Client: What chemical problem does this site on the cyanobacterial chromophore lyase CpcS/CpeS pose?

Consultant: A binder has to cover a sheet of aromatic and aliphatic side chains, which favor burial, while accommodating the polar groups and arginines around them. The structures here are computer models, and every binding effect is a prediction from them, not a measurement.

Client: The target sequence is: MEFHHLSQLLAHHWGTWICQRTRFYLDGTPANHGKAQLEITGLSPDHAPPPLGILLTWHENNRPVGSTTLTFDLDSPQFSQNHRADTSQGGHYTWSKTGVLELTLPLLSGQKVVERLWFASANLRLRTVRVRGANGLESVAFYSDIRRVTPS

The starting minibinder, 79 residues long, is: MSERDERDREREEKAKLILRSRARAVAAAMRQVLEQKREILRENGLLDPEVLEQIRDQITEIFDEWFESLKAKYRRERD

Backbone model:
């Protein structure tokens, strides 16, 4: 599948996904395993024109555990990540016509978070998340996101 | 050989053992990830040799970066 516009790629992310994560740490901390339901939608148009982006909402055990809004600038390779509670963070992104999206988010701690996402099929979204500190790679997470077909 | 030199040698040997232990744990974890992903795909009717190869390629890339980071950390702590 080939994408000609970022908006087409972002819309391909919409849906309800069952995400399974395994995270590993370089410092010997035991690996962390997790499962969550992720809902991805477009942004609601409060004002015209609406920003280009997606809303991500996580649930665990049928409880909301958080949400994040990603907005993307078309004139530069910048995106913003905004959590409802308070903080907005900015980073850089790349994307390809084959649908690989890579997000780089520098943190105030000096760490960088690099998330790479792609579709192995229409219903299978794969992600890798690397956290790099001053001394190199500190942790890595692998996600398999499988699209859920929900009756309601 | 001084007592300081002996303590330096002992610290270096301990650091090498820690590095090897962490490298083995990383390799085992990566194999576990591949096994887990194969099972998830099979259970959902998504098992496909090309998909597994994509996953294996990503795991290999990350394992290589992780291992290089382990080696770099060991060198900095020795210096």
């Amino acid at each position: 599948m080939e994408f000609h516009h970022l908006s087409q790629l972002l819309a391909h992310h919409w849906g309800t996904w069952i995400c399974q994560r395994t995270r590993f740490y370089l410092d010997g901390t035991p690996a962390n395993h997790g499962k969550a339901q992720l809902e991805i939608t477009g942004l609601s148009p409060d004002h015209a024109p609406p920003p280009l982006g997606i809303l991500l909402t996580w649930h665990e055990n049928n409880r909301p555990v958080g949400s994040t809004t990603l907005t993307f600038d078309l004139d530069s390779p910048q995106f913003s990540q905004n959590h409802r509670a308070d903080t907005s963070q900015g980073g850089h992104y790349t994307w390809s016509k084959t649908g690989v999206l890579e997000l780089t988010l520098p943190l105030l701690s000096g760490q960088k978070v690099v998330e790479r996402l792609w579709f192995a099929s229409a219903n299978l979204r794969l992600r890798t998340v690397r956290v790099r500190g001053a001394n190199g790679l500190e942790s890595v997470a692998f996600y398999s996101d499988i699209r859920r077909v929900t009756p309601s | 050989m001084s007592e300081r030199d002996e303590r330096d040698r002992e610290r270096e040997e301990k650091a090498k053992l820690i590095l090897r232990s962490r490298a083995r744990a990383v390799a085992a974890a990566m194999r576990q990830v591949l096994e887990q992903k194969r099972e998830i795909l099979r259970e959902n009717g998504l098992l496909d040799p090309e998909v597994l190869e994509q996953i294996r390629d990503q795991i290999t890339e990350i394992f290589d970066e992780w291992f290089e980071s382990l080696k770099a950390k060991y060198r900095r702590e020795r210096d």

How do they meet?

Consultant: Binder helices 1 and 2, joined by a loop, lie across the sheet. Binder V33, I62 and W66 cover a hydrophobic patch including target F24, V140 and F142, while binder E65 pairs with target R130 and R132. Each trial changes the template, meaning the best design so far, and is compared with it.

Client: What does I55V do in helix 2?

Consultant: It is expected to be a much stronger binder, and becomes the template. Isoleucine rests against target L126, which valine only grazes. Meanwhile binder K37 gains a hydrogen bond to the target's Y143 backbone, and binder L46 reaches target A120 and S121. Losing a methyl group may let the helices settle better.

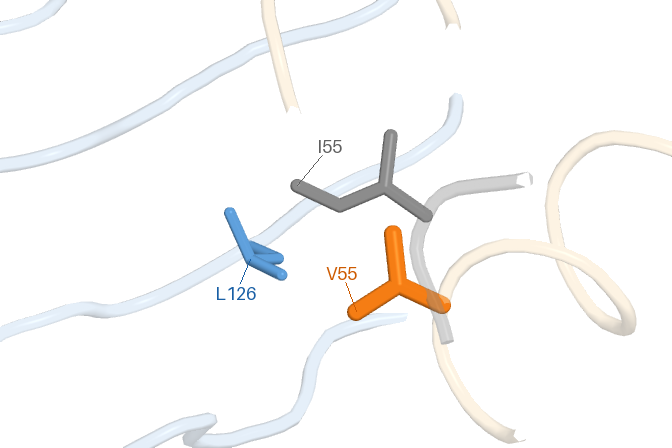
I55V beside target L126, with the old side chain gray, the new one orange and target residues blue. Each close-up shows one of several predicted models, with close polar atoms joined by dashes; the discussion ignores those that don't recur across predictions.

Client: And V33A, in helix 1?

Consultant: Predicted affinity is far lower. Valine touches target F24 and F142, whereas alanine keeps no consistent contact. These rings probably need a nonpolar side chain large enough to reach them.

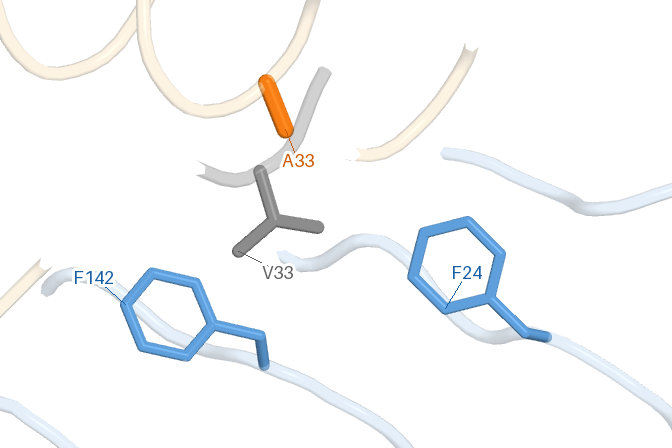
V33A with target F24 and F142.

Client: What about L46E in the loop?

Consultant: Predicted affinity is essentially unchanged, so the template stays. Leucine meets target A120, S121 and L124, and glutamate retains only S121. This edge may be exposed enough to accommodate a charge.

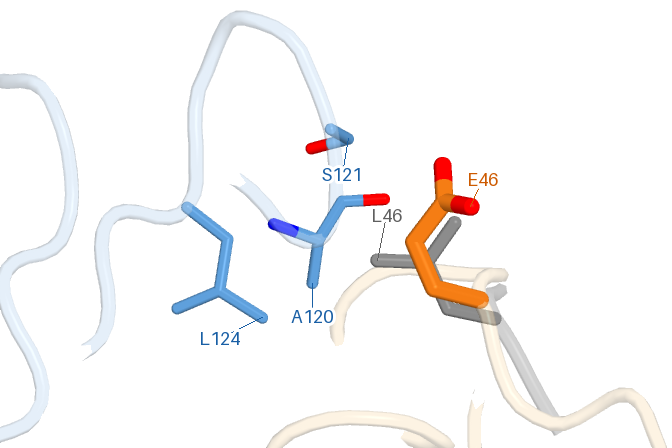
L46E with target A120, S121 and L124.

Client: How does K37T+E65T fare, with a change in each helix?

Consultant: It badly underperforms in silico. Lysine hydrogen-bonds to target S144 and the Y143 backbone, while threonine only brushes F142 and S144. At binder position 65, the salt bridges to target R130 and R132 vanish, along with the L137 contact. Both threonines look too short, though their effects cannot be separated here.

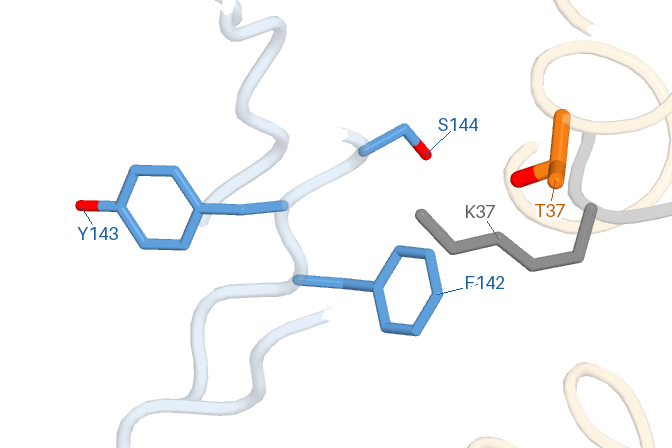
K37T with target F142, Y143 and S144.

Client: What happens with I40M+L46F, in helix 1 and the loop?

Consultant: The pair is strongly disfavored by the calculation. Methionine keeps isoleucine's contact with target I146 but loses L124. Phenylalanine leaves target A120 and S121 for N123 and I146, still touching L124. Binder V33 also loses target F142, so reshaping this end may disturb the central packing.

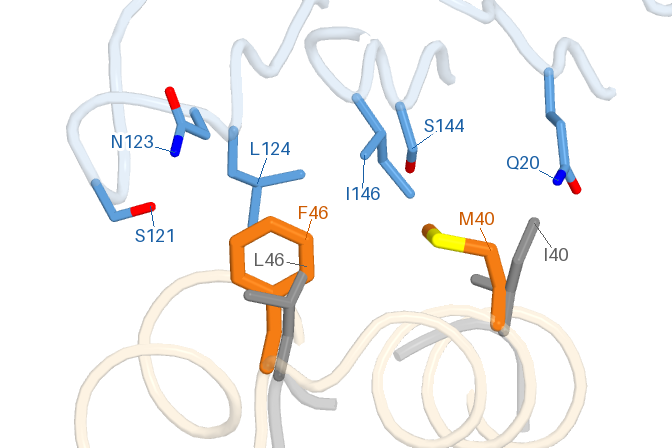
I40M+L46F, with the old binder laid onto the new pose, near target Q20, S121, N123, L124, S144 and I146.

Client: And A29G+I62H, one in each helix?

Consultant: This is computed to be very unfavorable, and the binder cannot be placed reliably. In the template, A29 touches target F24, and I62 sits among target T128, R130, V140 and F142. Glycine can loosen a helix and histidine brings polarity to a largely greasy patch, so either could be responsible.

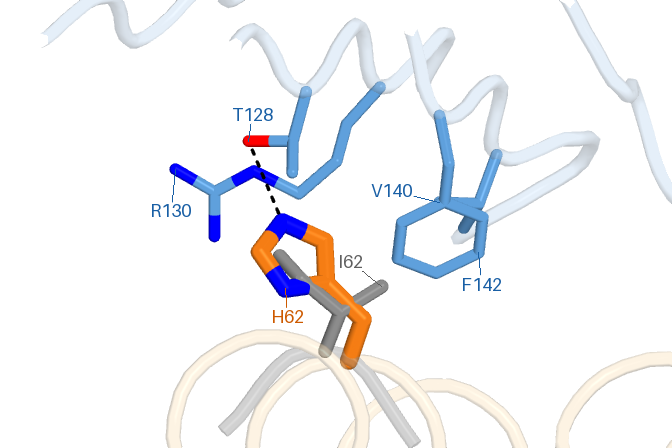
I62H with target T128, R130, V140 and F142.

Client: What about A29G+K37T, both in helix 1?

Consultant: It is expected to be a weaker binder. Glycine has only a glancing contact with target F24, and threonine loses lysine's hydrogen bonds to target Y143 and S144. New contacts, including binder V26 with target L26, apparently do not compensate.

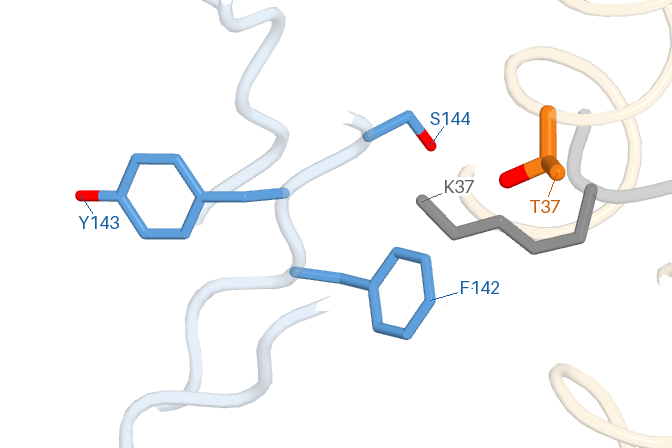
K37T with target F142, Y143 and S144.

Client: How does F63D+E65H do in helix 2?

Consultant: Predicted affinity is much lower, with no trustworthy binding arrangement. The changes remove a ring that meets target F142 and a carboxylate that pairs with target R130 and R132. Aspartate near a hydrophobic patch is plausibly costly, and histidine offers the arginines no negative charge.

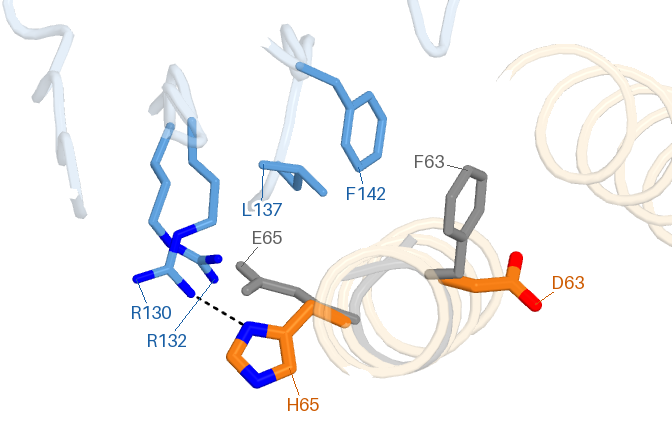
F63D+E65H with target R130, R132, L137 and F142.

Client: And I40L+S69G, in helices 1 and 2?

Consultant: The combination underperforms in silico. Leucine keeps target I146 but trades L124 for Q20. Serine only skims target L26 and L137, so glycine gives up little contact, though it may destabilize the helix. Binder F63 also loses target F142. Neither change can be singled out.

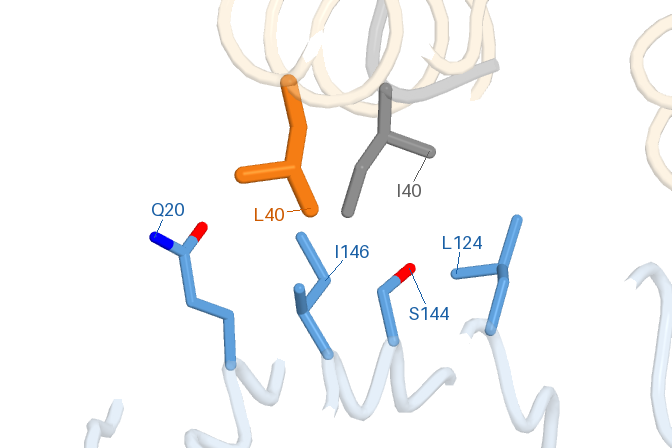
I40L with target Q20, L124, S144 and I146.

Client: What does E61L+E65Q do in helix 2?

Consultant: It is expected to be a far weaker binder. Leucine cannot keep E61's salt bridge to target R116. Glutamine hydrogen-bonds to target R130, but E65's salt bridges to R130 and R132 are gone. Since glutamine has nearly glutamate's shape, I infer that charge matters along this basic edge, though E61's share is unknown.

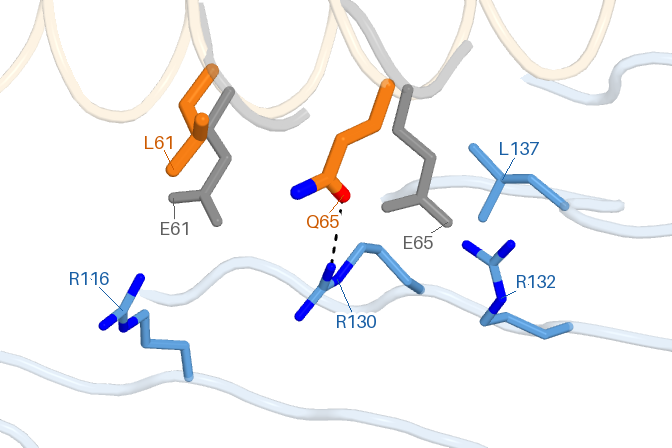
E61L+E65Q with target R116, R130, R132 and L137.

Client: What about K37S alone?

Consultant: It is computed to be highly unfavorable. Serine hardly reaches target S144, and the hydrogen bonds to that residue and the Y143 backbone are lost. This isolates the lysine's contribution and suggests that its reach matters, consistent with both threonine trials. The contacts do not explain why A29G+K37T suffers less.

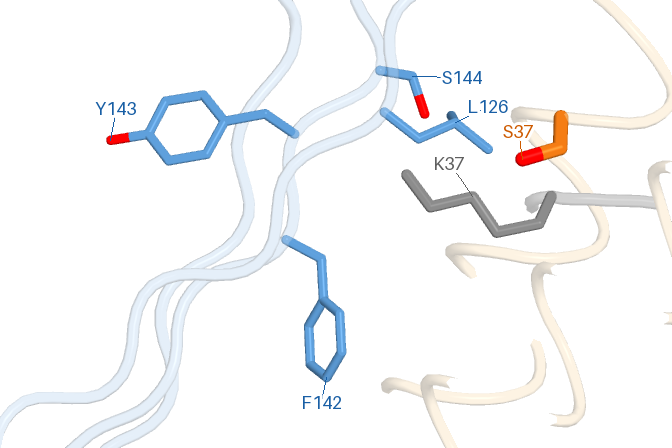
K37S with target L126, F142, Y143 and S144.

Client: How does I59L+W66V fare in helix 2?

Consultant: It outperforms in silico and becomes the template, keeping I55V. Leucine retains isoleucine's contact with target F142 and adds F24. Valine keeps target L26 but gives up tryptophan's contacts with F24, L137 and V140. Binder R22 gains a hydrogen bond to the target's L26 backbone and lies against D27 and G28, while binder K37 loses its Y143 bond. Removing the bulky ring may allow a better fit, but the credit belongs to the pair.

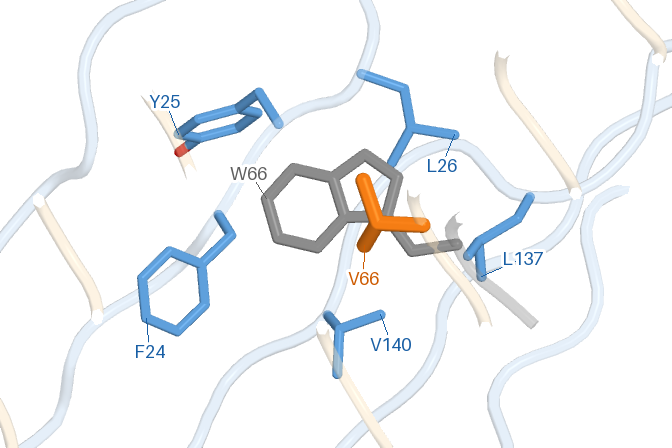
W66V with target F24, Y25, L26, L137 and V140.

Client: And R76T, near the end of helix 2?

Consultant: The calculation has no real preference, so the template keeps arginine. It touches target N135 and hydrogen-bonds to its backbone, whereas threonine makes no lasting contact. Such a peripheral bond probably gains little over bonding to water.

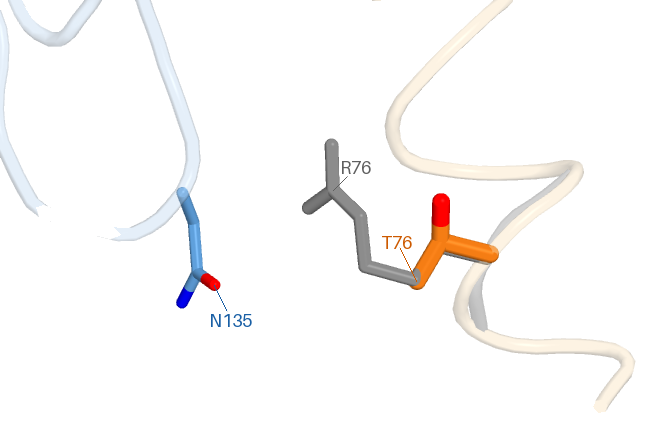
R76T with target N135.

Client: What does L46Q do in the loop?

Consultant: Predicted affinity is lower. Leucine now lies against target I146, and glutamine trades that for a hydrogen bond to target S121. Binder L59 also loses target F24. Glutamate is tolerated here on the earlier template, so the cost may reflect the present arrangement more than polarity itself.

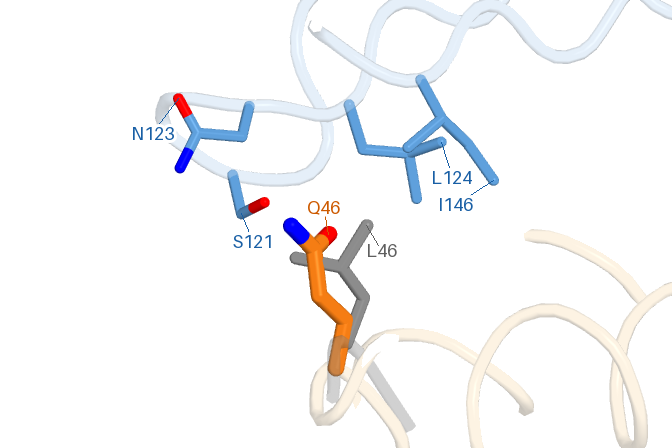
L46Q with target S121, N123, L124 and I146.

Client: What about A29G+V51A, one in each helix?

Consultant: It is heavily disfavored by the calculation. Glycine again weakens the contact with target F24, and alanine loses valine's faint touch on target L124 while still skimming A120. Binder K37 also loses target F142 and its bond to the Q20 backbone. Every design with A29G falls behind, but none tests it alone.

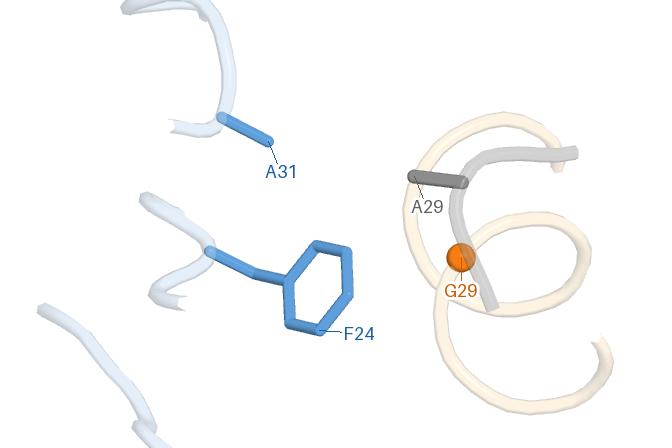
A29G with target F24 and A31.

Client: And L41P+V66I, in helices 1 and 2?

Consultant: This is computed to be unfavorable. Proline loses leucine's contact with target L124, while isoleucine keeps valine's contact with target L26 and adds V140. Proline lacks the backbone hydrogen that a helix uses, making it the likelier cause, though the trial does not isolate it.

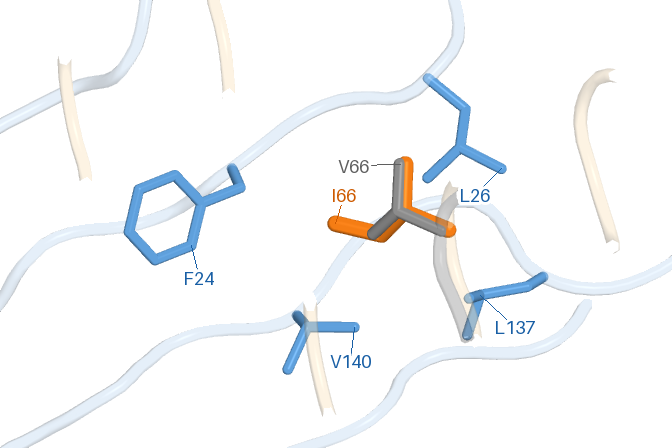
V66I with target F24, L26, L137 and V140.

Client: Which design comes out best overall?

Consultant: I55V+I59L+W66V, which is expected to be a much stronger binder than the start and has a confidently modelled interface. Its sequence is: MSERDERDREREEKAKLILRSRARAVAAAMRQVLEQKREILRENGLLDPEVLEQVRDQLTEIFDEVFESLKAKYRRERD

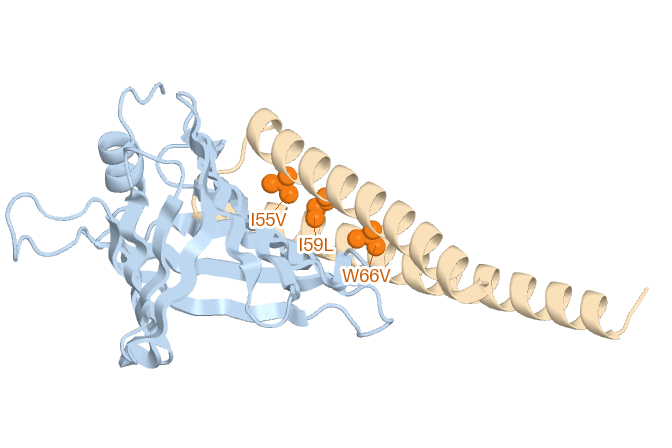
The final complex, with the target pale blue, the binder pale orange and side chains that differ from the start as orange spheres.

Client: So what does this target want from a binder?

Consultant: The predictions favor well-fitted aliphatic side chains over target F24, V140 and F142, supplied by binder V33, V55, L59 and I62, with V66 beside target L26. Size has to suit the position: trimming helps at 55, and at 66 alongside I59L, but hurts at 33. Around that patch, they favor the long K37 reaching target S144 and the nearby backbone and, on evidence from paired changes, an acidic E65 facing target R130 and R132. Binder position 76 looks permissive, while tolerance at 46 varies with the change and template.

They disfavor short side chains at 37 and, again from paired changes, neutralizing the acidic residues, making positions 62 or 63 polar, and putting glycine or proline in the helices.